The target is a HIT domain-containing protein from Betaproteobacteria.

Target sequence: MLDRRITVPQGYAERGCVLVSYRLPLLKHCFVLCSDAEGLDAAGQIELMSFFLLEAQRLALASVGDPQAFMLIHSGESVRKRASWHLHVFVVQRRWQKAWVYSVLGIKNLVLAGYTAVRGRTRKPAVDSPSTSTG

Starting minibinder: SQERFRRLARRILELYFRIRREHPGDLPHSKLFLSTRGGSITVRFEAESPEVRAEFRRRLRRIEAQ

The predicted pose of the binder on its target:
Amino acid sequence: MLDRRITVPQGYAERGCVLVSYRLPLLKHCFVLCSDAEGLDAAGQIELMSFFLLEAQRLALASVGDPQAFMLIHSGESVRKRASWHLHVFVVQRRWQKAWVYSVLGIKNLVLAGYTAVRGRTRKPAVDSPSTSTG
Amino acid sequence: SQERFRRLARRILELYFRIRREHPGDLPHSKLFLSTRGGSITVRFEAESPEVRAEFRRRLRRIEAQ
């Protein structure tokens, strides 16, 4: 079970951002950078992601003393129902830690796929359409 | 080298979001993985369409050649 901590470091509030911190088995320094910014044009998207890149470096430096010791993951499925931004940052120093991150993501996807398949066999889609829209 | 790293990573992010804008119907499932190895940037891009994946890789090679 993940302990999650939400903070708003300096510079985050004016961008509508929060920092989620948590740990995985074998990986002490895991983060999600979240923003609820809406309607960003191309320049705004690039500026927000440039901020997140700097934050990934800061987090890696603060965590293990190496501003390059990070792995960034952006996924489109996190925004399919809301105009929100989620960037995963994992502080990783060794190759096995990167492999572990990929393994954790693969296990999550497999569990999610199995869950969806079971629910899809017993549900009526029309009943749930309006109530499953989160936004 | 820190500045070069940031500049390269920014160009890769710009490419990623450009590809997402050009192919909006396919990109709820797109993923970008960006990490480092030996001071170099490692990039993995996932998308549903093989054509979109190939376009990203072609443009990425051009960025890396500069």

Every structure and binding outcome here was predicted by computation, and none was measured.

## Step 1: F17N/L27F

The F17N/L27F variant was predicted to bind less tightly than the starting design, which remained the template, the best design so far. In the binder's first helix, F17 had rested against target M49, H74 and W85, whereas the small, polar N17 reached only target I46. New packing of F27 on target G76 apparently could not make up for the lost ring.

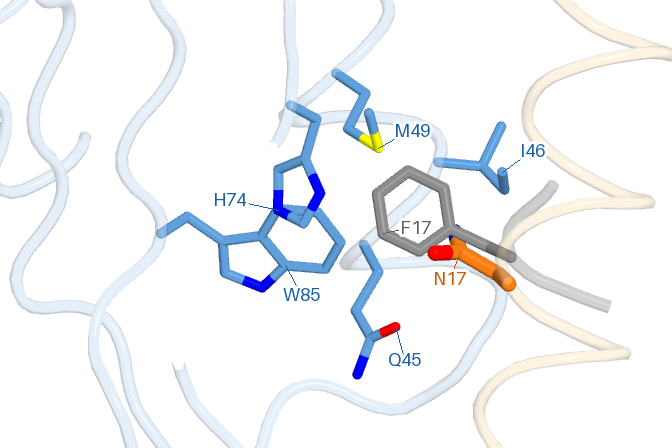
F17N, with the old side chain gray, the new one orange, and target Q45, I46, M49, H74 and W85 blue. The close-ups each come from a single predicted structure, whose polar contacts are dashed; a bond that most other predictions lack is treated as absent in the text.

## Step 2: L32M/T36L

With L32M/T36L in its first strand, the binder roughly matched the template in predicted binding, and neither mutation was kept. M32 retained the backbone hydrogen bond to target H74, a bond that needs no particular side chain. L36 lost threonine's hydrogen bond to the target Q68 backbone, but added packing on target F70 and a backbone hydrogen bond to target K98, perhaps an even trade.

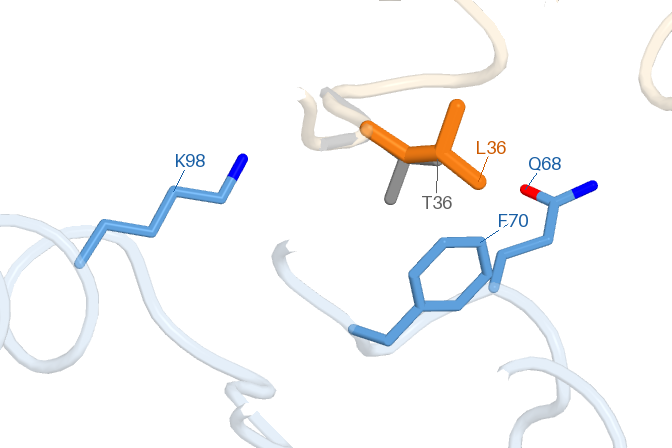
T36L beside target Q68, F70 and K98.

## Step 3: E14F/Y16R

Versus the template, E14F/Y16R was predicted to bind worse and was dropped. Binder E14 had lain against target I46, while Y16 both packed and hydrogen-bonded with target H74. The variant could not be placed reliably, so its contacts were unknown, but a flexible arginine may have been a poor substitute for tyrosine's ring and hydroxyl.

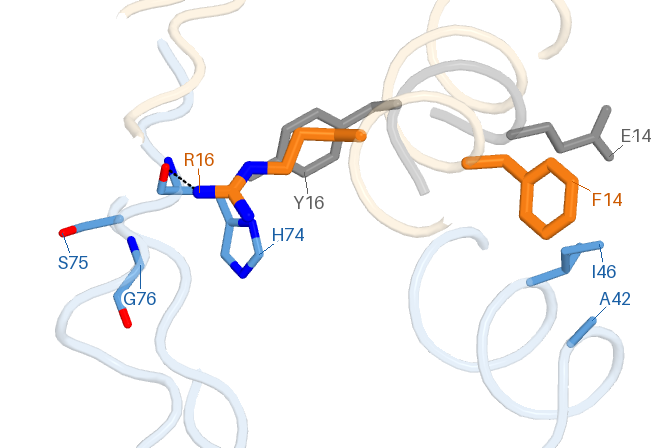
E14F and Y16R with target A42, I46, H74, S75 and G76.

## Step 4: F5V/E14K

The computed outcome of F5V/E14K was no real change in binding, so the template stood. V5 gave up the ring's packing on target Q57 and F70, possibly offset by new backbone hydrogen bonds from binder T36 and G39 to target F70 and Q68. K14 still leaned on target I46, suggesting that this contact depended on the side chain's carbons more than its charge.

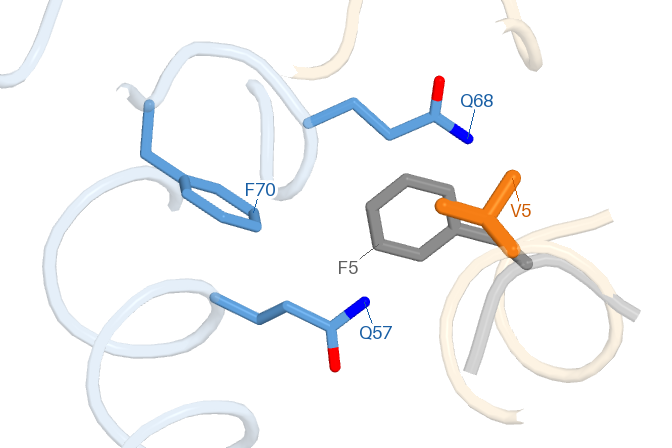
F5V near target Q57, Q68 and F70.

## Step 5: L13Q/L34K

L13Q/L34K was expected to lower affinity sharply and was discarded. Binder L13 had packed against target M49, and L34 had met target L72 through both backbone and side chain. No dependable pose emerged. Burying an amide or a charge against such hydrophobic partners is usually costly, though either mutation could have done the damage.

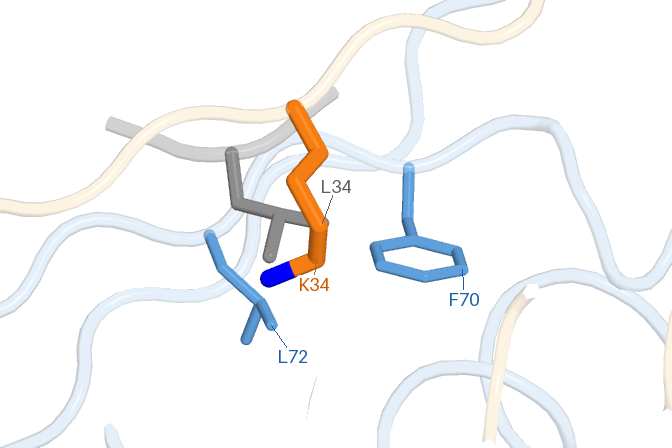
L34K, laid onto the template's pose, with target F70 and L72.

## Step 6: K31G/S35N

The K31G/S35N mutant looked like a setback in predicted binding and was not kept. Glycine removed K31's packing on target S75 and its salt bridge to target E77, and may have loosened the strand. N35 touched target M71 and K98 but lacked serine's hydrogen bond to the latter. Binder R10 also lost its hydrogen bond to target S50.

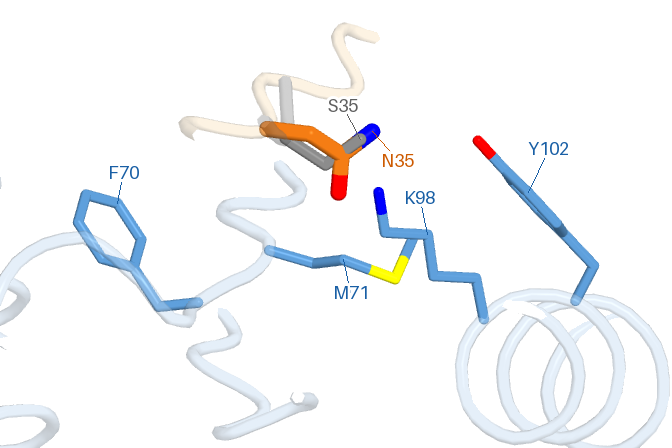
S35N among target F70, M71, K98 and Y102.

## Step 7: R20A/S30A

The R20A/S30A variant was modelled to bind about as tightly as the template, which stayed in place. Binder R20 had only grazed the target, and A30 preserved the backbone hydrogen bond to target G76, so neither original side chain seemed essential. The bond from binder R10 to target S50 vanished again, this time without evident cost.

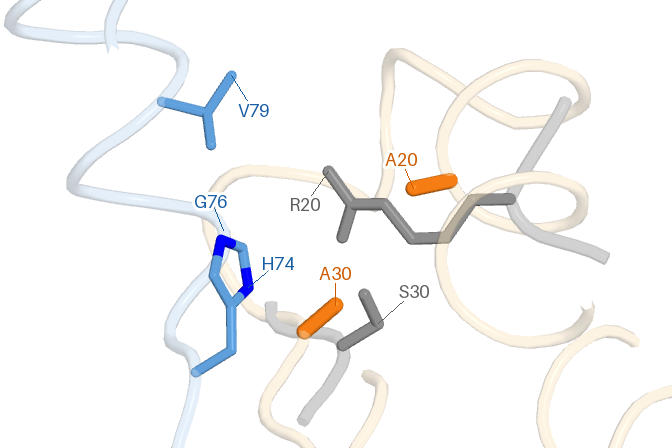
R20A and S30A with target H74, G76 and V79.

## Step 8: S35E/T36R

With S35E/T36R in place, the binder outperformed the template in predicted binding and replaced it. E35 stayed against target M71 and exchanged serine's hydrogen bond to target K98 for packing and a salt bridge. R36 lost the hydrogen bond to the target Q68 backbone but still lay against that residue, while also reaching target F70 and hydrogen-bonding to target Q57. Longer reach plausibly helped at either position.

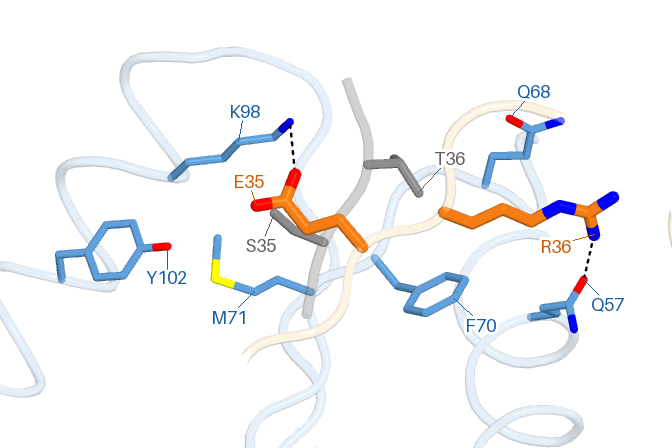
S35E and T36R with target Q57, Q68, F70, M71, K98 and Y102.

## Step 9: A9R/L32F

Against the new template, A9R/L32F was predicted to bind far worse and was rejected. Binder A9 had just brushed target L53, and L32 had paired its backbone with target H74. The variant had no trustworthy bound arrangement. Both mutations added bulk, so crowding was one possible cause; at position 32, a rigid ring may fit less easily than the methionine tolerated earlier.

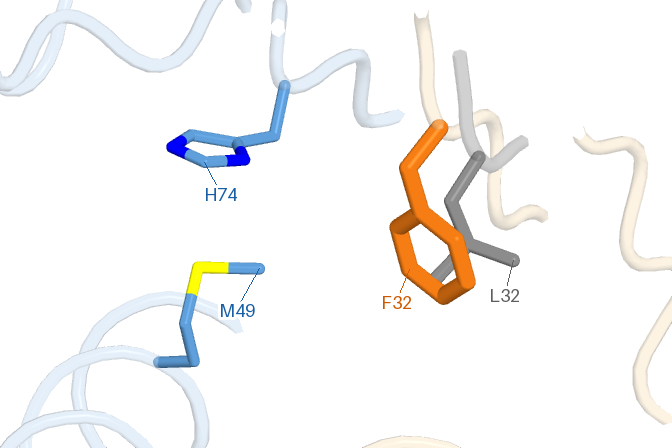
L32F beside target M49 and H74.

## Step 10: P28A/E35R

The outcome of P28A/E35R was a predicted gain in binding, and both mutations entered the template. A28, like the proline, only skimmed target G76 and E77. R35 still packed against target M71, now joined by binder F33, but replaced the salt bridge with a like charge near target K98. These contacts did not readily explain the gain, though they suggested that the salt bridge was dispensable.

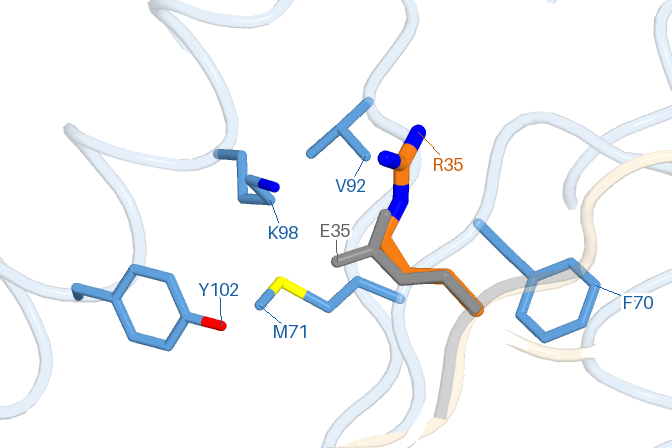
E35R among target F70, M71, V92, K98 and Y102.

## Step 11: F17Y/F33N

F17Y/F33N was expected to reduce affinity greatly and was set aside. Binder F17 had nestled against target Q45, M49 and W85, and F33 had covered target M71, I73 and Y102. The variant's placement was uncertain. Both mutations brought polar groups to largely hydrophobic patches, a likely penalty, but the added hydroxyl could not be judged apart from the lost ring.

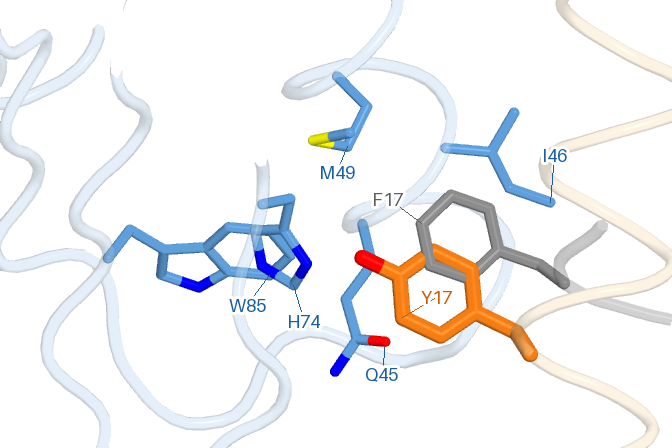
F17Y with target Q45, I46, M49, H74 and W85.

## Step 12: R21M/R37Q

The R21M/R37Q mutant looked like a weaker binder in the predictions, leaving the template unchanged. Before and after, binder positions 21 and 37 made only glancing contact with target A42 and Q68, respectively. Both mutations removed positive charge from the rim of the interface, but the contacts offered no clear reason for the loss.

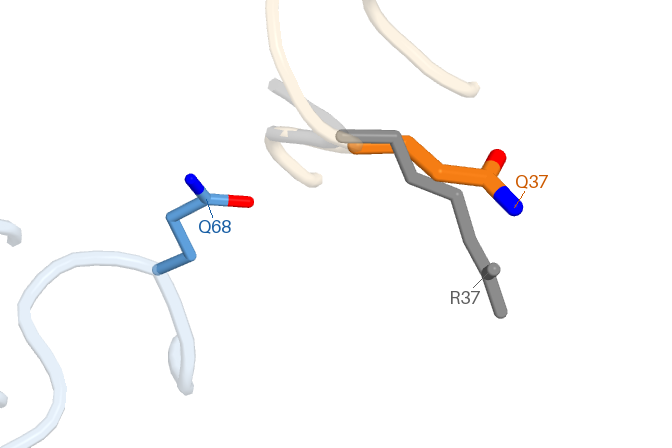
R37Q beside target Q68.

## Step 13: R10I/R35H

The R10I/R35H variant was predicted to bind far less tightly than the template and was dropped. Binder position 10 switched from target I46 to S50 and L53, while binder F5 and F17 lost contact with target Q57 and Q45, suggesting that the helix had shifted. H35 packed on target M71 and K98 without arginine's like charge, so nothing there obviously accounted for the decline, though it could not be ruled out.

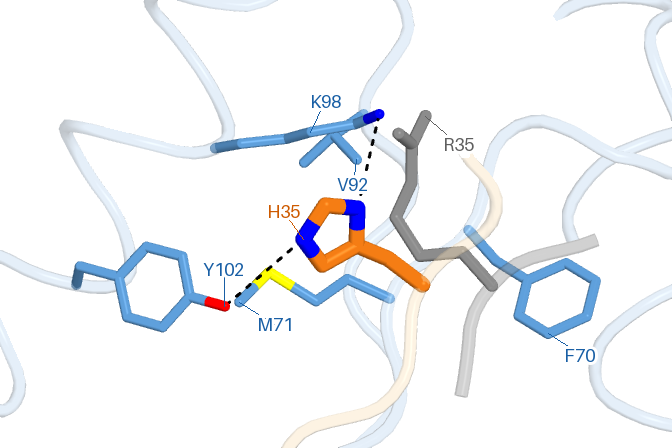
R35H among target F70, M71, V92, K98 and Y102.

## Step 14: Q2L/F17M

Carrying Q2L/F17M, the binder fell far below the template in predicted binding and was not kept. No reliable complex was obtained. Binder Q2 had scarcely reached target L54 and Q57, so suspicion fell on replacing F17. Methionine is hydrophobic too, but the site at target M49 and W85 may need phenylalanine's broad, flat shape.

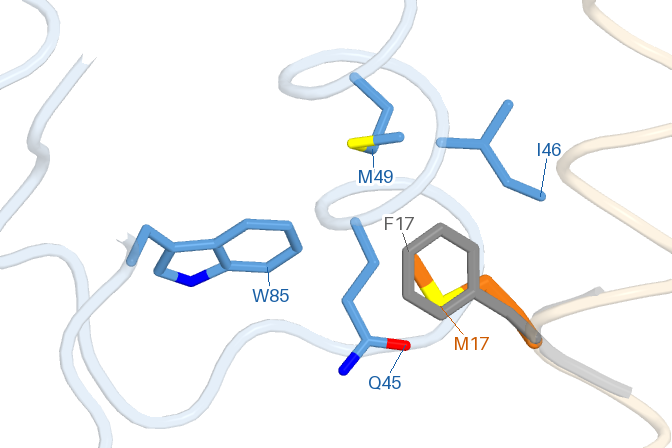
F17M, laid onto the template's pose, with target Q45, I46, M49 and W85.

## Step 15: L34I/R35M

Versus the template, L34I/R35M was predicted to bind better, and both mutations were carried forward. I34 kept the contact with target L53 and the backbone bond to target L72, and added packing on L72; its branched shape also suits a strand. M35 lay against target M71 and K98 without a repelling charge, and binder F33 gained target L105. Closer hydrophobic packing and reduced repulsion may both have contributed.

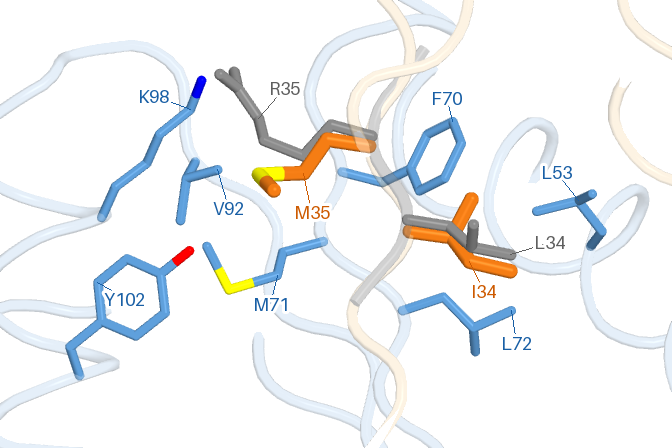
L34I and R35M with target L53, F70, M71, L72, V92, K98 and Y102.

## Step 16: K31Y/I63V

The computed result of K31Y/I63V was a large loss of binding, so the template was retained. Y31 kept lysine's contact with target S75 and added target I73 and N109, hydrogen-bonding to the latter, while binder F17 lost its packing on target I46. Position 63, in the binder's third helix, had no stable target contact either way. The contacts explained so large a loss poorly, and an effect on the binder's own fold remained possible.

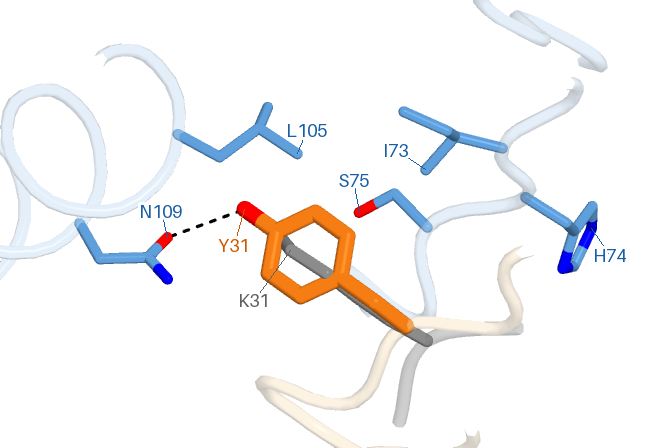
K31Y with target I73, H74, S75, L105 and N109.

## The final design

The best design came from step 15. It differed from the start by P28A/L34I/S35M/T36R and was predicted to bind far better, with a confidently modelled interface.

Final sequence: SQERFRRLARRILELYFRIRREHPGDLAHSKLFIMRRGGSITVRFEAESPEVRAEFRRRLRRIEAQ

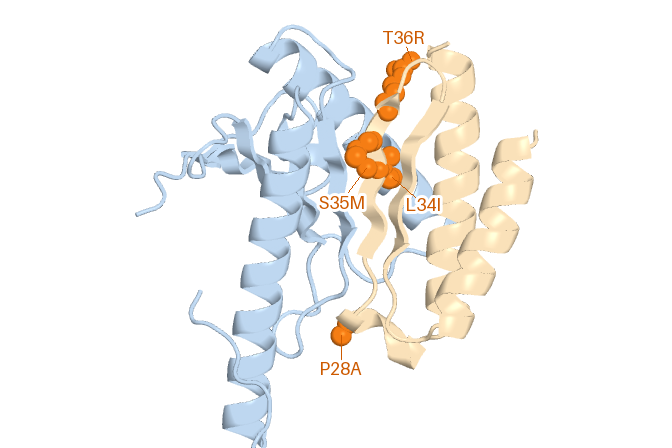
The final complex, with the target pale blue, the binder pale orange and the side chains that differ from the start as orange spheres.

## What this target wants

The predictions favored a binder whose backbone at positions 30, 32 and 34 paired with target G76, H74 and L72. Along that strand they favored hydrophobic side chains: F33 over target M71, I73, Y102 and L105, and I34 against target L53 and L72. Long, flexible residues at binder position 35 appeared in every improvement, ending with neutral methionine beside target M71 and K98, while binder R36 reached target Q57, Q68 and F70.

On the binder's first helix, the predictions favored L13 against target M49, Y16 against target H74, and phenylalanine at 17 against target M49 and W85. Every variant that replaced F17 fared worse. Binder positions 5, 20 and 30 accepted smaller residues, and position 14 accepted either charge.

The predictions argued against polar residues at binder positions 13, 17, 33 and 34, bulky ones at 9 and 32, and replacing R10 or K31. Because mutations always came in pairs, each of these single-position preferences remained an inference.